Mutating a nanobody against Mediator subunit 26

The target is Mediator of RNA polymerase II transcription subunit 26 from Obtectomera, possibly a single domain of it.

Target sequence: MSNNAHELSNRLLNALDNNYNVVDMHTVNEIISVLERINITKELLETTRLGKHVNELRRKTTDPTLARRAKVLVKRWRDLVIPSVASPGHTGTMIN

Starting nanobody, numbered sequentially along the chain: QVQLVESGGGLVQAGDSLRLSCAASGRTSSIKSAAWFRQAPGKEREFVAAIRWSDGITYYADSVRGRFTISKDNAKNTVNLRMNSLKSEDTAIYYCAADTLAPTEDNKFTWDYQYWGQGTQVTVSS

Predicted complex (target, then binder):
Amino acid sequence: MSNNAHELSNRLLNALDNNYNVVDMHTVNEIISVLERINITKELLETTRLGKHVNELRRKTTDPTLARRAKVLVKRWRDLVIPSVASPGHTGTMIN
Amino acid sequence: QVQLVESGGGLVQAGDSLRLSCAASGRTSSIKSAAWFRQAPGKEREFVAAIRWSDGITYYADSVRGRFTISKDNAKNTVNLRMNSLKSEDTAIYYCAADTLAPTEDNKFTWDYQYWGQGTQVTVSS
Repeated sequence: MSNNAHELSNRLLNALDNNYNVVDMHTVNEIISVLERINITKELLETTRLGKHVNELRRKTTDPTLARRAKVLVKRWRDLVIPSVASPGHTGTMIN
Repeated sequence: QVQLVESGGGLVQAGDSLRLSCAASGRTSSIKSAAWFRQAPGKEREFVAAIRWSDGITYYADSVRGRFTISKDNAKNTVNLRMNSLKSEDTAIYYCAADTLAPTEDNKFTWDYQYWGQGTQVTVSS
């Protein structure tokens, strides 16, 4: 299985229909397993749109295990692209 | 397809207001969400504000909440950012972004948007 992020994205989308419903669960699970193991860069996440694709998969799937795996993966990627230092803007953090 | 062009950037003084506009063309009726991002020199592109088409709900980065307002004008096919009480920290290239898929609940990431403008420079001097 290729670790090329663009190929992984294309293979994932080919295992889904146009509404992100799973067509080939075996391939989806294989691709998600690869994505869990690799260190994808911010630039590749942006160009492949894998963050969008995997989050839509999370929202649409009826398989609770797949949904949980997708949620963890999306959270990891969101943490990767969010600045670790507070914005220099002077607006404080919203507290409940 | 959708094309986006930003305008309204320029040099202003701290405390001033400025209005950015993002003109959309092409298949504009298919837009479901839009946003502004910005990138200061030497920093990562960061989320500023977003608007959802279906219900008009808006989202803001903490650093701009209360000072900036995102809005849309369907008649003109524009997405606007009114920036009040500008600070030197707001100096950046501002990018308009849009997407034609239903927005996620966390609409603040670059991968949420397929279409991007080329950016407009905002410089805030003290």

Every structure and outcome here is a computed prediction, and nothing has been measured.

What does L101W+T104W+Q114V do to the nanobody's CDR3 loop?

Result: The variant scores below the starting design and is dropped. L101 originally rests against the target's K52, while T104 and Q114 only graze the target. The model cannot place the variant reliably. Two new tryptophans may be too bulky, but no single mutation can be blamed.

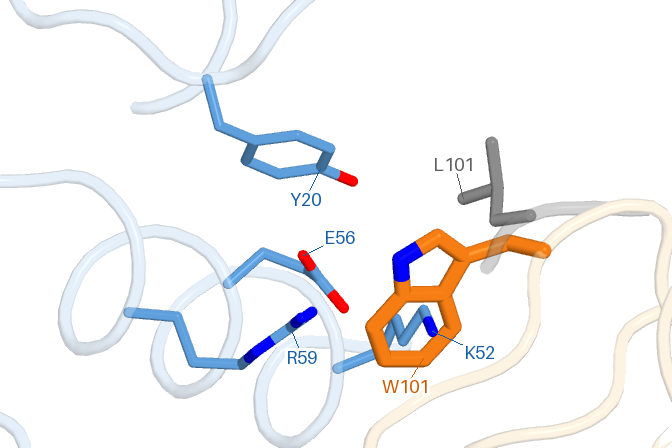
L101W is overlaid on the earlier pose near target Y20, K52, E56 and R59, with the old side chain gray, the new one orange and target residues blue. The close-ups each come from a single predicted structure, whose polar contacts are dashed; the text follows the consensus of the predictions, so the two can differ.

What happens with F109Y, also in CDR3?

Result: The modelled interaction gets stronger, and this becomes the best design so far. Tyrosine lies against the target's R78, V81 and I82 just as phenylalanine does, though the pose shifts. Its hydroxyl may suit a patch that mixes charged and greasy residues, but the contacts show no clear cause.

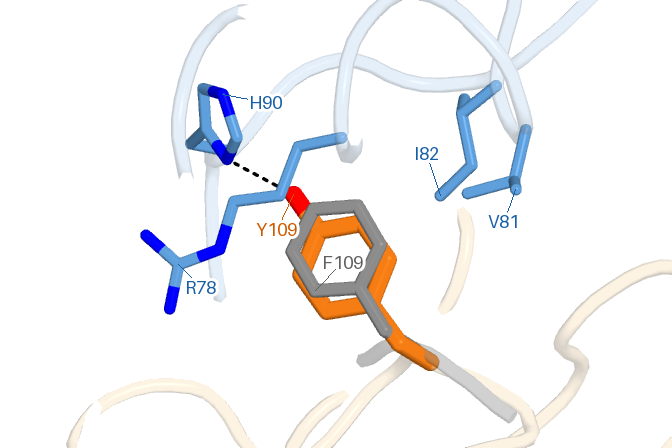
F109Y is shown with target R78, V81, I82 and H90.

How does L101N fare on that background?

Result: It is less likely to bind, by the model, so leucine stays. The polar asparagine only brushes the target's K52, the pose moves, and the binder's D112 loses its backbone hydrogen bond to target R49. Leucine is probably a better partner for the hydrocarbon stem of lysine.

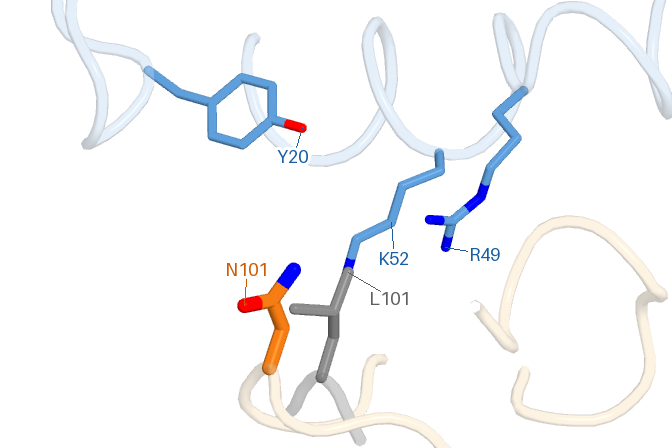
L101N is shown with target Y20, R49 and K52.

What about D99Y, near the start of CDR3?

Result: The variant scores far below the best design so far and is discarded. D99 forms a salt bridge with the target's R49, and with tyrosine there the model finds no dependable pose. Trading that negative charge for a bulky ring likely removes an anchor.

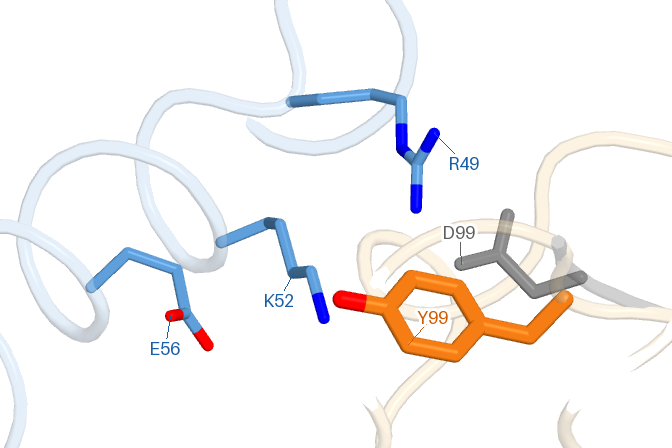
D99Y is overlaid on the earlier pose near target R49, K52 and E56.

What does L101F do?

Result: The modelled interaction gets weaker, and leucine is retained. Its contact with the target's K52 gives way to an uncertain pose. Phenylalanine is also hydrophobic, so the difficulty may be fitting a rigid ring into the loop as it currently sits.

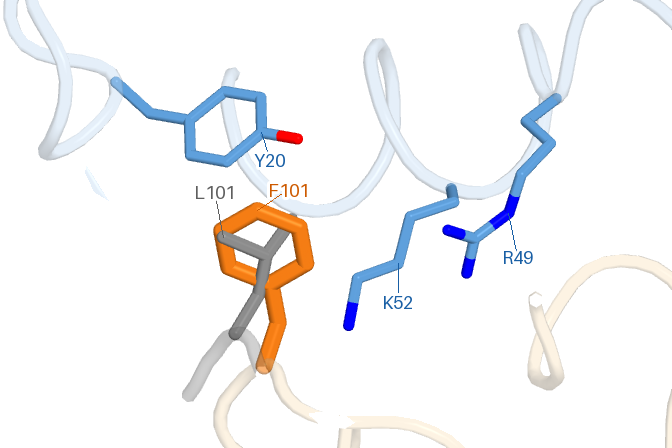
L101F is shown with target Y20, R49 and K52.

How does the design respond to Y59L in CDR2?

Result: It scores about the same, and the mutation is not adopted. The binder's Y59 has no consistent target contact, and leucine only skims target T91. A salt bridge between binder E105 and target R78 disappears at little apparent cost.

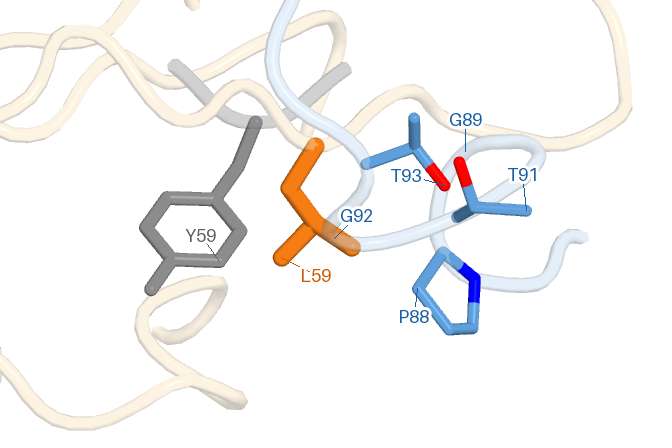
Y59L is shown with target P88, G89, T91, G92 and T93.

What comes of T110K in CDR3?

Result: The variant is more likely to bind, by the model, and becomes the best design so far. Threonine hydrogen-bonds to the target's E46, whereas lysine lies along that glutamate and forms a salt bridge with it. A long, positive side chain seems well matched to this acidic spot on a largely basic surface.

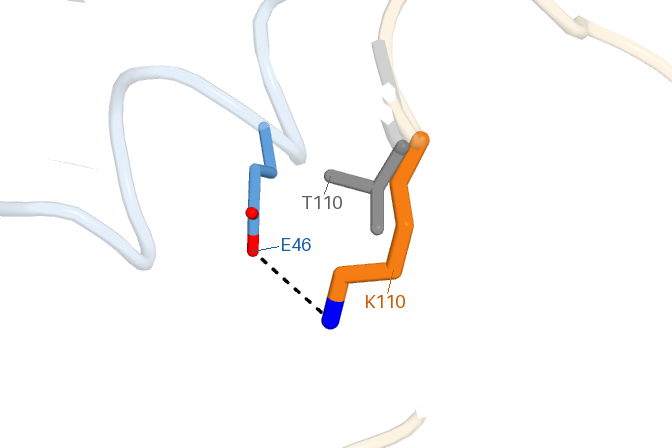
T110K is shown with target E46.

With K110 in place, what does L101N do?

Result: It again scores below the best design so far and is set aside. This time asparagine stays against the target's K52, and binder D99 even gains a salt bridge to that lysine. The contacts do not explain the drop, though the loss of hydrophobic surface may contribute.

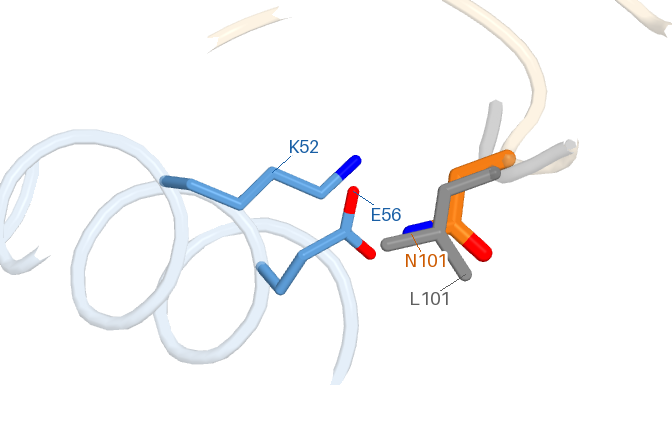
L101N is shown near target K52 and E56, with the old binder overlaid on the new pose.

What is the effect of D106E in CDR3?

Result: The predicted interaction is essentially unchanged, so aspartate remains. The pose shifts, but neither acid makes a lasting contact with the target. In this setting the extra length appears to reach nothing useful.

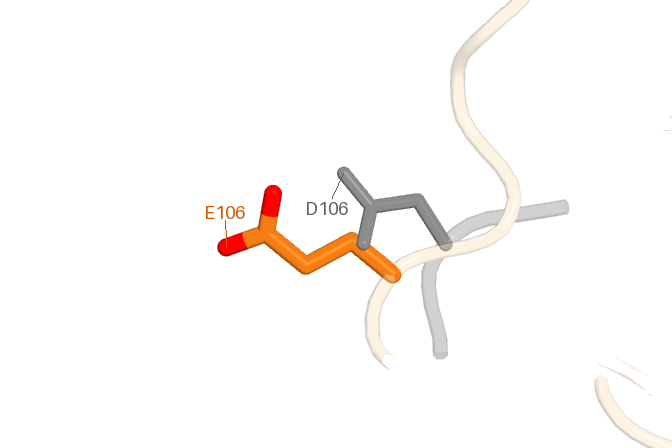
D106E is shown with no target residue near enough to draw.

How does Y109D fare?

Result: The modelled interaction gets much weaker, and tyrosine stays. Its ring covers the target's R78, V81 and I82, while the aspartate variant has no reliable pose. An acid might look like a partner for arginine, but it probably cannot replace a broad ring against valine and isoleucine.

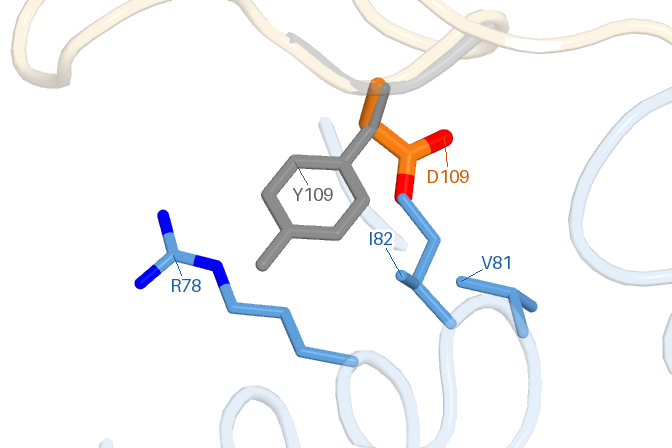
Y109D is overlaid on the earlier pose near target R78, V81 and I82.

What happens when a CDR1 mutation joins two in CDR3, as K32E+L101N+D106E?

Result: The variant scores far below the best design so far and is dropped. The pose shifts, yet N101 still meets the target's K52, and binder positions 32 and 106 have no stable contact before or after. The fall is larger than for L101N alone, which hints at K32E or the combination, but the contacts offer no explanation.

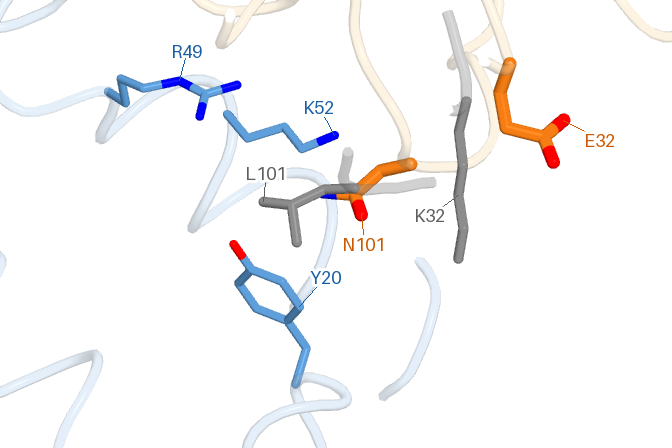
L101N and K32E are shown with target Y20, R49 and K52.

What does reversing a CDR3 charge with D112R do?

Result: By the model, the variant is much less likely to bind, so D112 is kept. The aspartate only lightly touches the target's R49 and K52 at this stage, yet with arginine the pose becomes uncertain. Repulsion from those positive residues is a plausible cause.

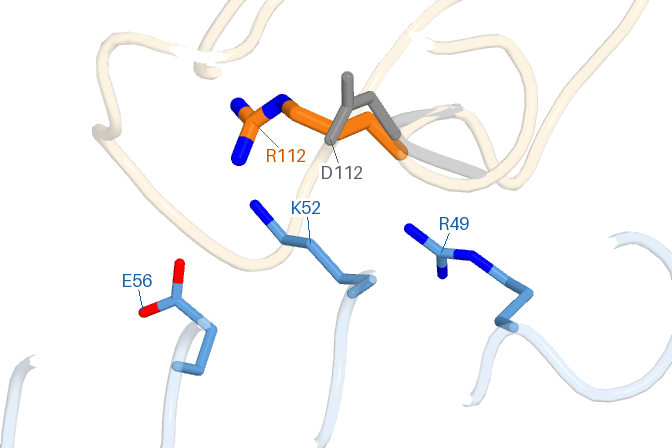
D112R is overlaid on the earlier pose near target R49, K52 and E56.

What about L101Q+W111K+Y113K, all in CDR3?

Result: The modelled interaction weakens sharply, and none is carried forward. W111 normally nestles among the target's L45, G51, K52, W77, R78 and V81, with a backbone hydrogen bond to R49. Binder L101 leans on target K52, and Y113 grazes R49. The model cannot settle on a pose for the variant. Losing the tryptophan is an obvious suspect, but its effect is not isolated.

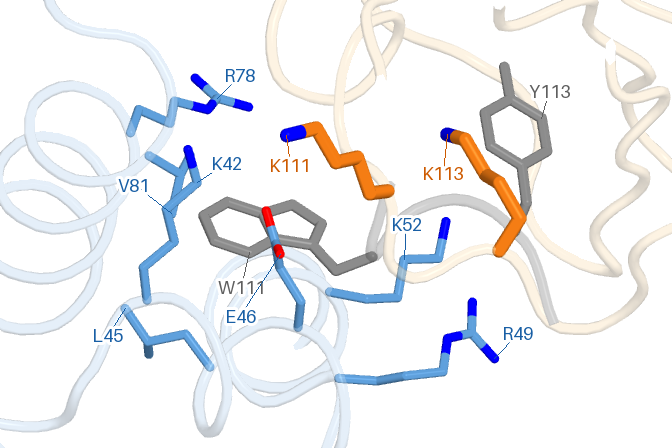
W111K and Y113K are overlaid on the earlier pose near target K42, L45, E46, R49, K52, R78 and V81.

How does Y113R do as a single mutation?

Result: It scores far below the best design so far and is discarded. Tyrosine makes only glancing contact with the target's R49, but the arginine variant cannot be placed with confidence. A positive charge may be unwelcome beside R49, or the ring may support the loop's shape.

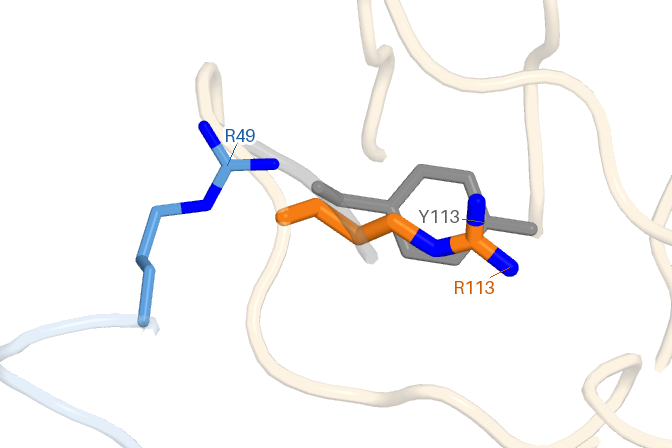
Y113R is overlaid on the earlier pose near target R49.

What does S33G+P103V+D106E, spanning CDR1 and CDR3, bring?

Result: The modelled interaction gets stronger, and all three enter the best design so far. The pose shifts, and E106 now hydrogen-bonds to the target's N55 and forms salt bridges with R58 and R78. Binder L101 also gains contact with target E56. V103 loses the proline's faint contacts with target K52 and R59, and position 33 has no regular contact either way. Since D106E alone made no difference, its companions may let the loop bring the glutamate within reach.

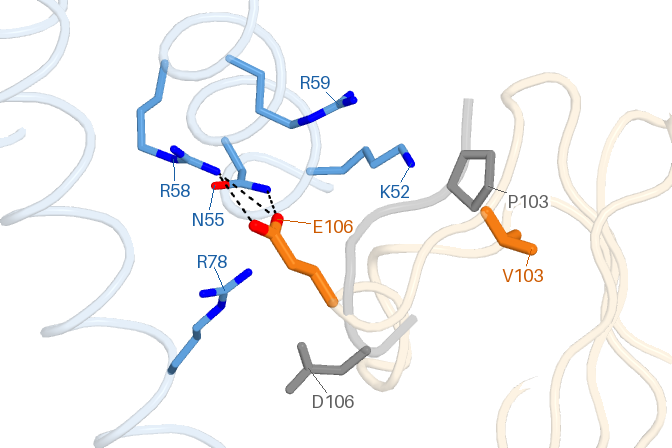
D106E and P103V are shown with target K52, N55, R58, R59 and R78.

On this background, what does L101F do?

Result: It scores above the best design so far and takes its place. Leucine touches the target's K52 and E56, while phenylalanine sits against K52 and Y20, gaining an aromatic neighbor. The same mutation scored lower earlier, so the intervening changes have probably positioned the loop to accommodate the ring.

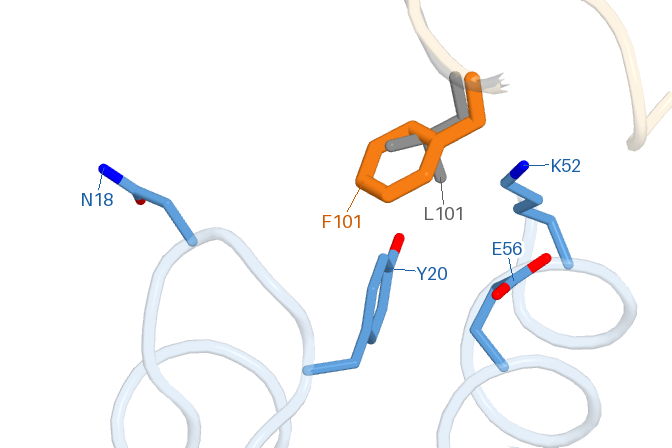
L101F is shown with target N18, Y20, K52 and E56.

What follows from F101G+Y109R+Y113T in CDR3?

Result: The variant is far less likely to bind, by the model, and is dropped. It removes the rings that meet the target's Y20 and K52, cover R78, V81 and I82, and brush R49. No trustworthy pose emerges. Lost aromatic surface and a new arginine near target R78 could both matter, but their shares cannot be separated.

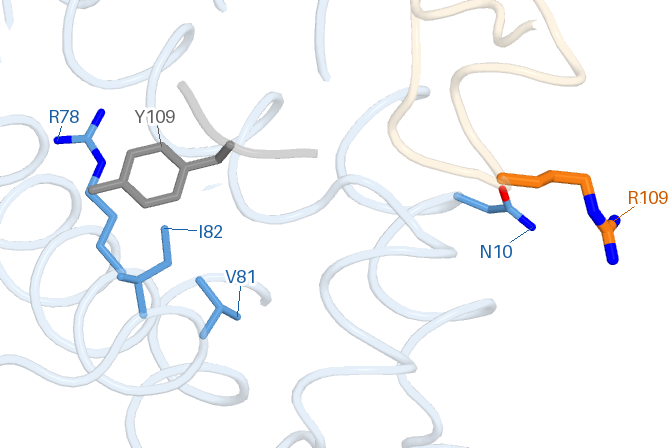
Y109R is overlaid on the earlier pose near target N10, R78, V81 and I82.

What happens with the reversion E106D?

Result: The modelled interaction gets weaker, so glutamate stays. Aspartate keeps the salt bridge with the target's R78 but loses the one with R58 and the hydrogen bond to N55. The charge is identical, which suggests that glutamate's extra carbon supplies the reach needed in this pose.

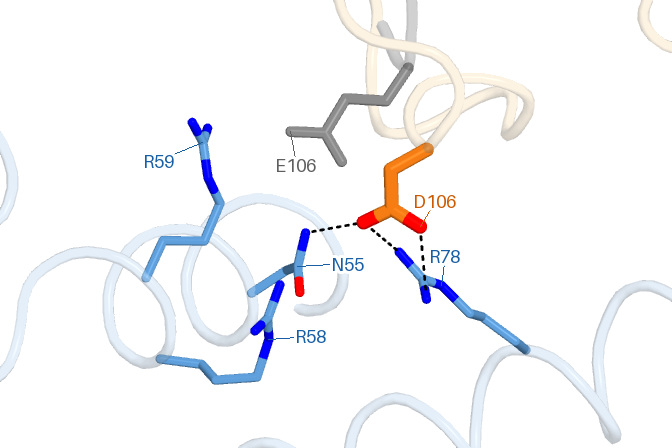
E106D is shown with target N55, R58, R59 and R78.

The best design overall carries S33G+L101F+P103V+D106E+F109Y+T110K. It scores far above the starting nanobody, and the model is confident in its interface.

Final sequence: QVQLVESGGGLVQAGDSLRLSCAASGRTSSIKGAAWFRQAPGKEREFVAAIRWSDGITYYADSVRGRFTISKDNAKNTVNLRMNSLKSEDTAIYYCAADTFAVTEENKYKWDYQYWGQGTQVTVSS

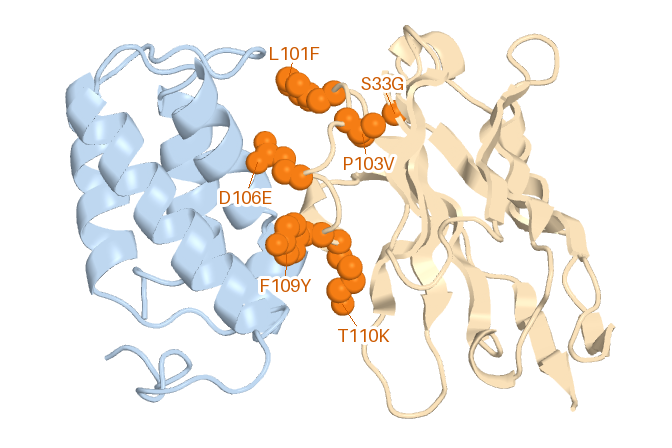
The final complex has the target in pale blue, the binder in pale orange and the side chains that differ from the start as orange spheres.

For this target, the predictions favor a CDR3 with aromatic side chains on the hydrophobic patches. Binder W111 sits at the center, among target L45, R49, G51, K52, W77, R78 and V81, although it was never mutated alone. Position 109 needs a ring over target R78, V81 and I82, preferably tyrosine. Position 101 favors a hydrophobic residue against target K52, with phenylalanine also reaching Y20 once the rest of the loop suits it.

Around those rings, the predictions favor complementary charges. Binder D99 pairs with target R49 and K52, and D112 sits nearby with a backbone hydrogen bond to R49. The framework's E44 pairs with target K42. Position 106 wants glutamate's length to span target N55, R58 and R78, a benefit seen only with G33 and V103 present. Position 110 wants the opposite charge, a lysine for target E46.

The changes to avoid, by the model, are arginine at binder positions 112 or 113, tyrosine in place of D99, aspartate at 109 and asparagine at 101. Background matters too, since both L101F and D106E are favored only alongside other mutations.